Side-chain substitutions in a minibinder against Cu-Zn superoxide dismutase

On Cu-Zn superoxide dismutase from Eumalacostraca, this 63-residue minibinder covers a stretch of β-strands and adjoining loops, where hydrophobic side chains lie among charged and polar ones. All structures and outcomes here are computed rather than measured, and real binding may differ.

Target sequence: MRTFLSFSLLVVACYAAPQTVYVNNQSPSHLYINTASGTTQILKEGLRSTSDIIQLVLYPSDNESNSPKEASVLLMGSIRGFLKLRQDQPPVGKTHITGHITGLTPGPHGFHIHQTGNLTEGCKSTGGHYNPFERVHGAPHDHVRHVGDLGNIVANERGEALVDITDHQVTLVGPNSVVGRAFVVHEGRDDLGQGGHETSKTTGNAGGRVGCGVIARA

Starting binder: MYSAEEILAEAREMLARAEREAAAGRDRRFPRSNPGGGSELPLEEWRRRLREYVREMEERLRR

The predicted pose of the binder on its target:
Amino acid sequence: MRTFLSFSLLVVACYAAPQTVYVNNQSPSHLYINTASGTTQILKEGLRSTSDIIQLVLYPSDNESNSPKEASVLLMGSIRGFLKLRQDQPPVGKTHITGHITGLTPGPHGFHIHQTGNLTEGCKSTGGHYNPFERVHGAPHDHVRHVGDLGNIVANERGEALVDITDHQVTLVGPNSVVGRAFVVHEGRDDLGQGGHETSKTTGNAGGRVGCGVIARA
Amino acid sequence: MYSAEEILAEAREMLARAEREAAAGRDRRFPRSNPGGGSELPLEEWRRRLREYVREMEERLRR
Repeated sequence: MRTFLSFSLLVVACYAAPQTVYVNNQSPSHLYINTASGTTQILKEGLRSTSDIIQLVLYPSDNESNSPKEASVLLMGSIRGFLKLRQDQPPVGKTHITGHITGLTPGPHGFHIHQTGNLTEGCKSTGGHYNPFERVHGAPHDHVRHVGDLGNIVANERGEALVDITDHQVTLVGPNSVVGRAFVVHEGRDDLGQGGHETSKTTGNAGGRVGCGVIARA
Repeated sequence: MYSAEEILAEAREMLARAEREAAAGRDRRFPRSNPGGGSELPLEEWRRRLREYVREMEERLRR
């Protein structure tokens, strides 16, 4: 039995009224979801679960949710920088993260979104990597990763890095929005979960926090 | 602690340096910070991204 209709299936929705959903998992290429308002289909390509949990996040289709969204970050600490985030087609469109960072040591530095924008204890109070789906640490291209796992930025010999990242898990709308959370730049390299260190699957063994900033809606 | 204006001034200096390298005919390479890219950025691409970034920062600070 393929147990595709298990109690591990978690449906997260924002509705004007409660809805019952029924999942039909008979197709090899699509997952069909029946609601009171009609039938929706989801491509199975890329779907996987490390804990037998499939999370479905349904966003309202109003104009505010679908319009382009922007945010910005002023990074402060022993490093400095400015980032812009833009999501042209929320909630499902990719988010583009651009900007520059200076004051780094040359080479790669872990670059992550952390759980909270609380800066009352400097970068320490931002918590861990933003991980709303309770996954292990990974590379940005891994399906299993924290939402906040954006890999490394790489500084040149002058300690300057240009950020130009496009990511499909970071969103600026809905319950998993990164707005109000914090970017953090680490002193060391993120091993992308592959370093064999005991912290590789949690922090990427990237070391301390050399700068951070709150993600503020534009 | 740095202000947004001071950060913009640094970005402008980064761009000015890159423009001087181009005028001198130098073929500088820069590390790519995009995961999965695996390659360096040529000077022309570094300059293009810096110009766009500086323009966007200038526009934001005028608001």

Each variant is compared with the parent sequence, the best design up to that point.

The first variant carries Phe30→Leu in the binder's first strand, where phenylalanine only brushes target Asn156. The prediction is that this leaves affinity lower. No reliable pose emerges, and so faint a contact does not explain the loss.

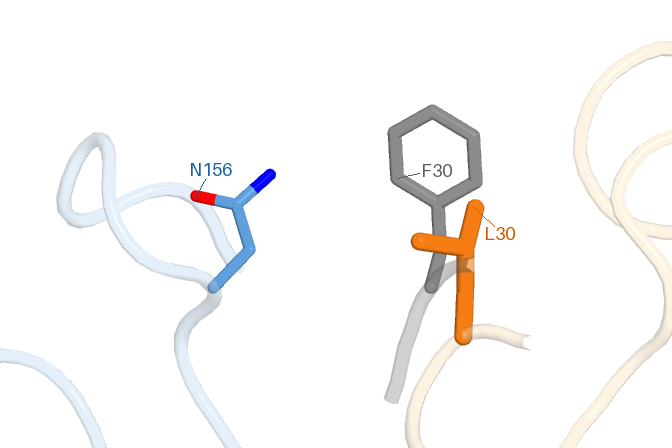
Phe30→Leu beside target Asn156, with the old side chain gray, the new one orange and target residues blue. These views use one predicted model apiece and draw its polar contacts as dashes; some don't hold up in repeat predictions, and the text doesn't count them.

Tyr2→Lys and Met14→Gln come together. Tyr2, in the opening loop, rests on target Arg80, while Met14, in the first helix, lies against target His100 and Glu160. Set against the parent sequence, the variant is predicted to bind far more weakly. Its placement is uncertain. Lysine may repel Arg80, or glutamine may pack less well than methionine, but their effects cannot be separated.

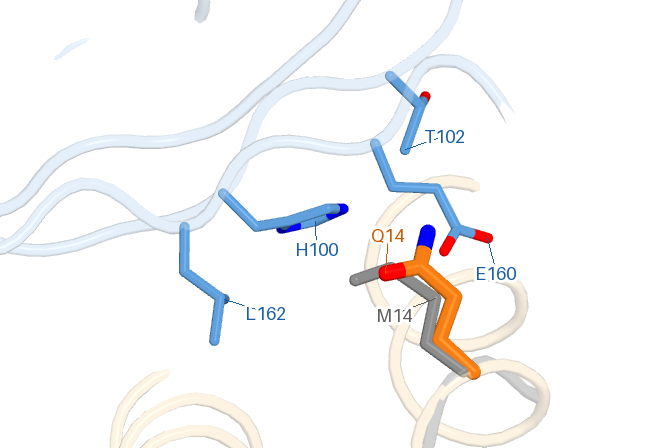
Met14→Gln, overlaid on the earlier pose, with target His100, Thr102, Glu160 and Leu162.

Met1→Ile changes the binder's first residue, which leans on target Met76. Should the binder carry it, affinity is expected to rise sharply, and this variant becomes the parent sequence. Isoleucine only grazes Met76, but binder Glu10 and Met14 now press on target Thr102. Binder Trp46 and Leu50 lose their packing with target Leu162, and binder Arg28 nears the like-charged target Arg158. These mixed changes offer no clear explanation for the gain.

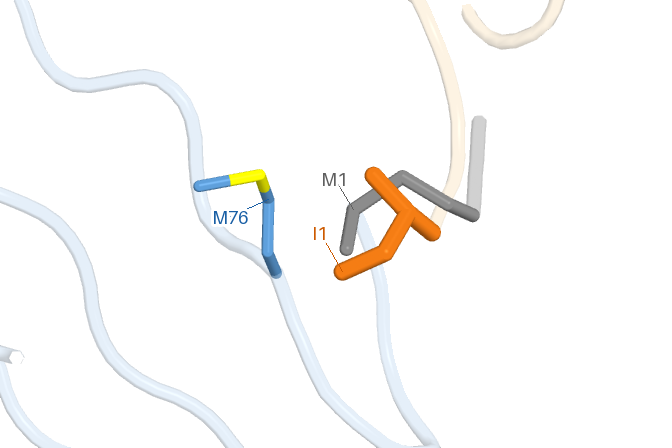
Met1→Ile beside target Met76.

Leu41→Val alters the second strand, where leucine scarcely reaches target Leu162. The computed effect on binding is favorable, and the substitution is kept. Valine settles against Leu162, as binder Trp46 does once more, although binder Glu45 approaches the like-charged target Asp164. Valine's β-branched shape suits strands and may help organize this hydrophobic cluster.

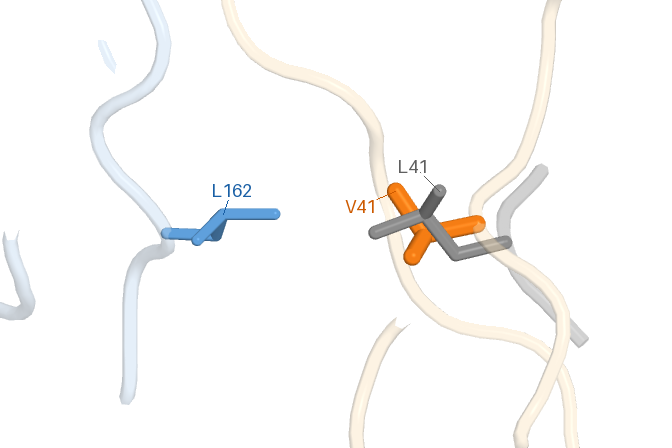
Leu41→Val beside target Leu162.

Tyr2→Trp is paired with Leu50→Gln. Tyr2 lies on target Arg80, and Leu50, in the second helix, now meets target His100. The pair would seem to leave predicted affinity much lower, with no dependable pose. Glutamine may disrupt nonpolar packing, though the bulkier tryptophan could also be responsible.

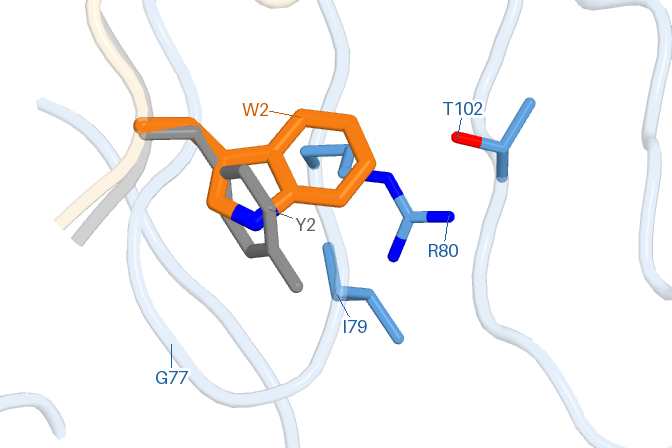
Tyr2→Trp, overlaid on the earlier pose, with target Gly77, Ile79, Arg80 and Thr102.

Leu50→Tyr alone replaces the same leucine against target His100. This variant is modelled as binding far more weakly than the parent sequence. Its contacts are uncertain, but a large ring tipped with a hydroxyl may fit poorly in a space that accommodates leucine.

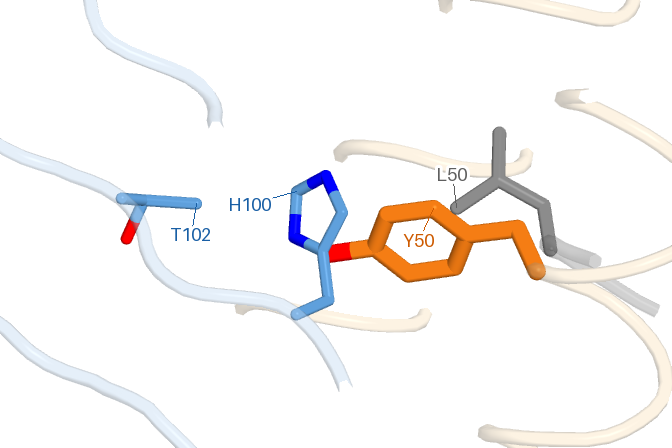
Leu50→Tyr near target His100 and Thr102.

Arg17→Leu changes a first-helix arginine that forms a salt bridge with target Glu160 while lying against the like-charged target Arg158. With leucine here, affinity is expected to fall steeply. No trustworthy pose results. The salt bridge may be worth more than any relief from repulsion.

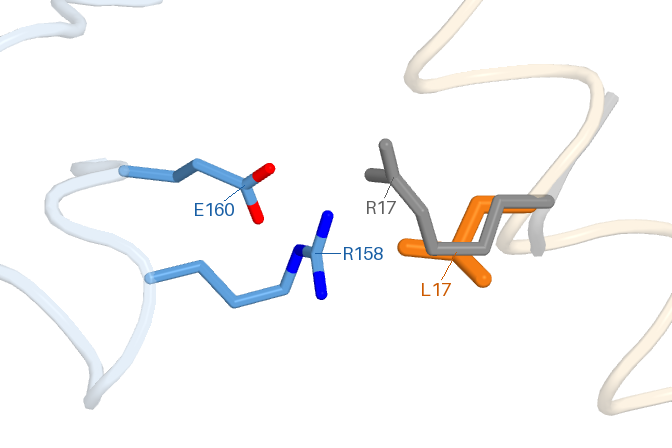
Arg17→Leu, overlaid on the earlier pose, with target Arg158 and Glu160.

Ile1→Met restores the original first residue, and Ala4→Leu accompanies it in the first helix. In the current parent sequence, Ile1 rests on target Met76 and Ala4 just reaches target Leu74. The predicted effect on binding is favorable, so both are carried forward. Met1 keeps the Met76 contact, and Leu4 meets target Phe82. Covering that aromatic ring plausibly helps, although Leu4 is not tested alone.

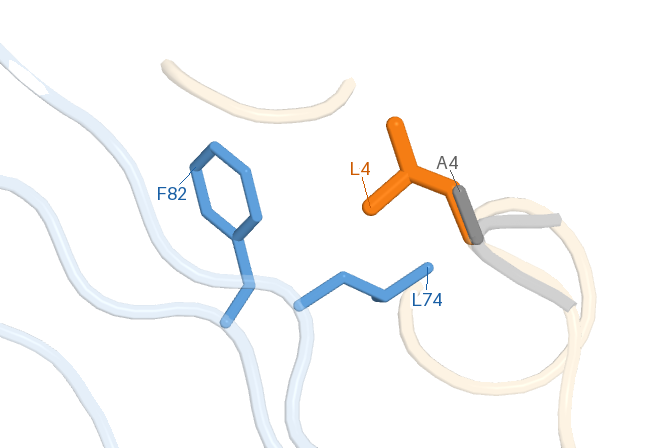
Ala4→Leu near target Leu74 and Phe82.

Arg60→Trp lies late in the second helix, where arginine hydrogen-bonds to target Ser72 and lies along target Phe82. It appears to leave computed affinity far lower. Tryptophan touches Ser72, Phe82 and target Ala218, but the hydrogen bond is gone. This site may need a flexible polar donor more than added bulk.

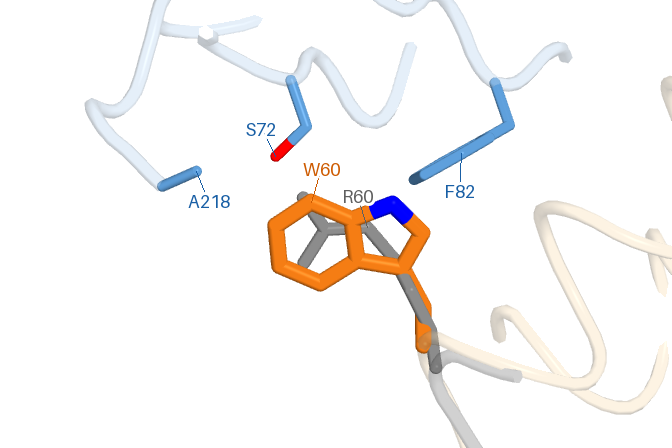
Arg60→Trp with target Ser72, Phe82 and Ala218.

Trp46→Ser replaces a second-helix ring that spans target His100, Glu160 and Leu162. Compared with the parent sequence, the variant is predicted to bind more weakly. Serine hardly reaches Leu162, while binder Phe30 gains contact with target His100, Glu160 and Ala161. Phenylalanine seemingly makes up only part of the lost packing.

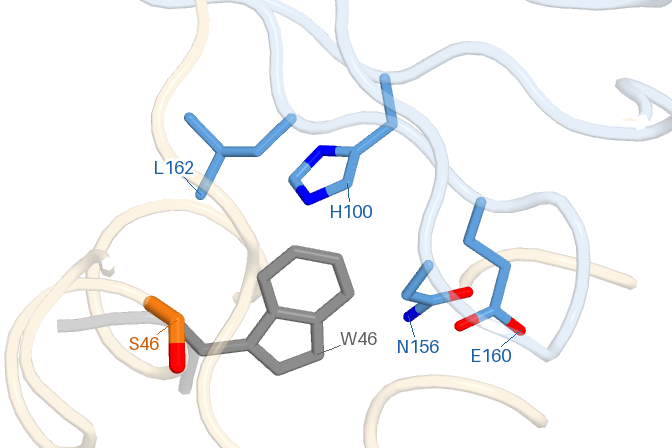
Trp46→Ser with target His100, Asn156, Glu160 and Leu162.

Tyr2→Arg exchanges the ring resting on target Arg80. Should the binder carry it, predicted affinity holds roughly steady, and the parent sequence stays. Arginine also lies against Arg80 despite their shared charge, while binder Met1 loses its contact with target Met76. Its flat guanidinium group may stand in for the ring.

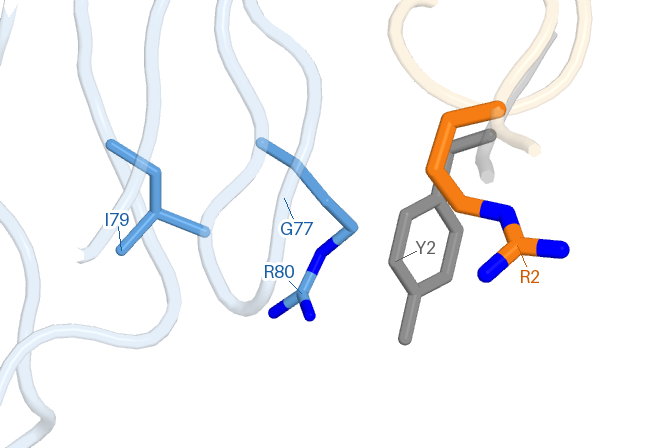
Tyr2→Arg near target Gly77, Ile79 and Arg80.

Glu10→Asn comes with Asn34→Gln. Glu10, in the first helix, contacts target Arg80 and Thr102, with a salt bridge to the former and a hydrogen bond to the latter. Asn34, in a loop, touches target Pro140 and shares a backbone hydrogen bond with target Asn152. The modelled effect on binding is detrimental. Asn10 still touches Arg80 and bonds to Thr102 but lacks the salt bridge, and binder Tyr2 gains a hydrogen bond to Arg80. Gln34 only skims target Asn152 and Asp164. Either substitution could account for the decline.

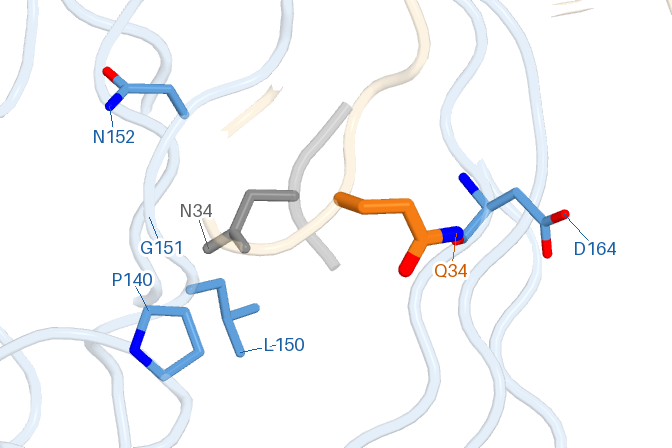
Asn34→Gln with target Pro140, Leu150, Gly151, Asn152 and Asp164.

Glu21→Gln and Glu45→Arg change one acidic residue in each helix. Glu21 has no consistent target contact, and Glu45 sits near target Asp164. Together they would seem to leave predicted affinity much lower, and the binder's position is unresolved. Arginine might be expected to attract Asp164, so the contacts do not explain this. The binder's own charge balance may be disturbed.

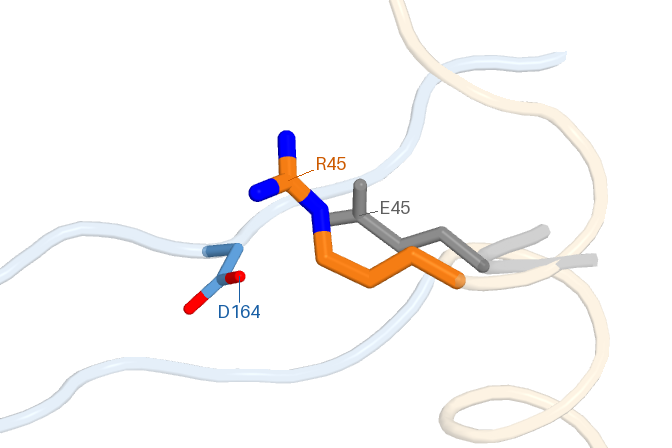
Glu45→Arg, overlaid on the earlier pose, beside target Asp164.

Glu10→Leu replaces the glutamate that links target Arg80 and Thr102. Variant and parent sequence are predicted to bind about equally, so glutamate stays. The pose shifts, with leucine lying across target Arg80, Gly81 and Phe82. Binder Ile7 and Ala11 reach Phe82, binder Tyr2 trades Arg80 for target Leu74, and binder Met1 and Leu4 lose their packing. New nonpolar contacts may offset the lost polar bonds.

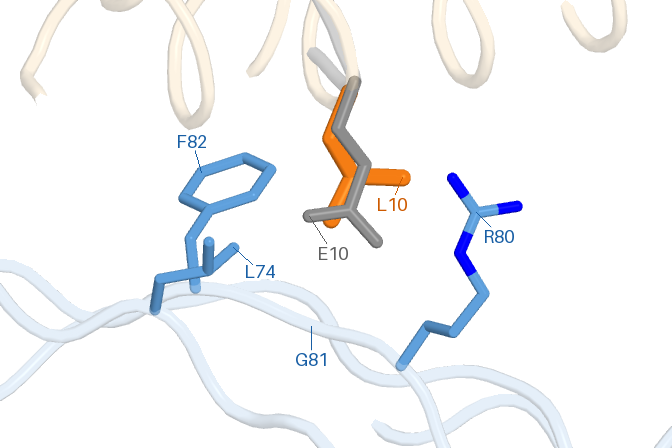
Glu10→Leu, with the old binder overlaid on the new pose, near target Leu74, Arg80, Gly81 and Phe82.

Ile7→Glu alters a first-helix residue seated on target Arg80 and Gly81. With this substitution, affinity is expected to drop sharply. The pose is uncertain, but burying a carboxylate against the target's strand probably costs more than attraction to Arg80 returns.

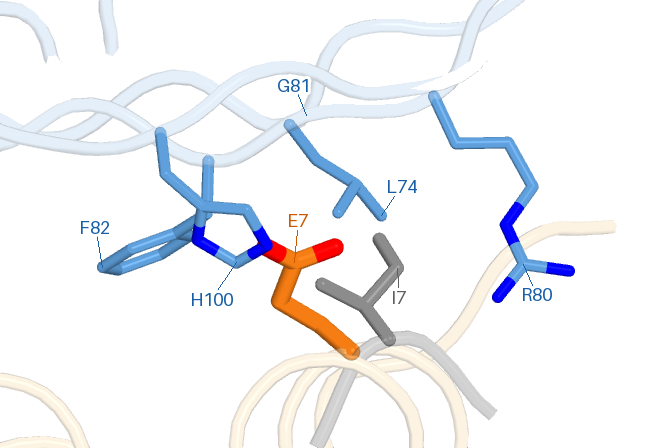
Ile7→Glu with target Leu74, Arg80, Gly81, Phe82 and His100.

Glu10→Trp again replaces the partner of target Arg80 and Thr102. The computed effect on binding is strongly detrimental. In a shifted pose, tryptophan covers target Arg80, Gly81, Phe82, His100 and Thr102, hydrogen-bonding to the last, and binder Tyr2 and Arg28 gain contacts. Binder Met1 and Leu4 lose their packing, as with Leu10, but here binder Met14 also parts from Thr102. The ring may be too large for the helix to seat well, despite its broad contact.

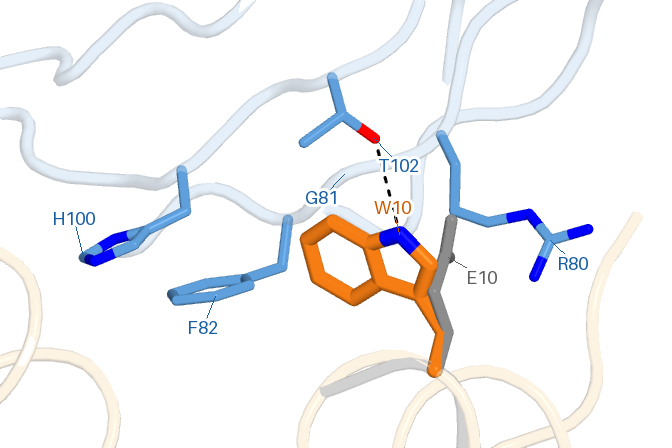
Glu10→Trp, with the old binder overlaid on the new pose, near target Arg80, Gly81, Phe82, His100 and Thr102.

The best design overall differs from the start by Ala4→Leu and Leu41→Val, with methionine back at position 1. It is predicted to bind far more tightly than the start, through a confidently modelled interface.

Final binder: MYSLEEILAEAREMLARAEREAAAGRDRRFPRSNPGGGSEVPLEEWRRRLREYVREMEERLRR

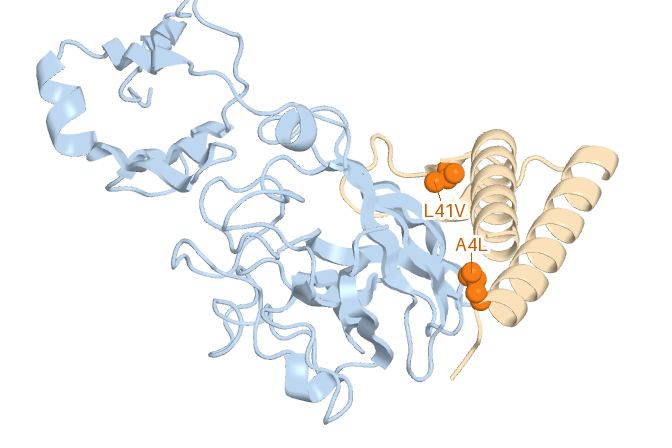
The final complex, with the target pale blue, the binder pale orange, and the Ala4→Leu and Leu41→Val side chains as orange spheres.

Against this target, the predictions favor covering two hydrophobic patches. Around target Phe82 and Gly81, that means nonpolar binder residues such as Leu4 and Ile7, alongside Tyr53 and Met57, which are not varied here. Around target Leu162 and His100, it means a compact Val41, a large aromatic Trp46 and an aliphatic Leu50.

Among polar contacts, the predictions favor binder Arg17 facing target Glu160 and binder Arg60 reaching target Ser72, and possibly keeping binder Asn34 against target Asn152. Binder position 2 accepts tyrosine or arginine, and position 10 glutamate or leucine. The changes to avoid in the binder are an acid at 7, tryptophan at 10 or 60, leucine at 17 or 30, serine at 46 and tyrosine at 50.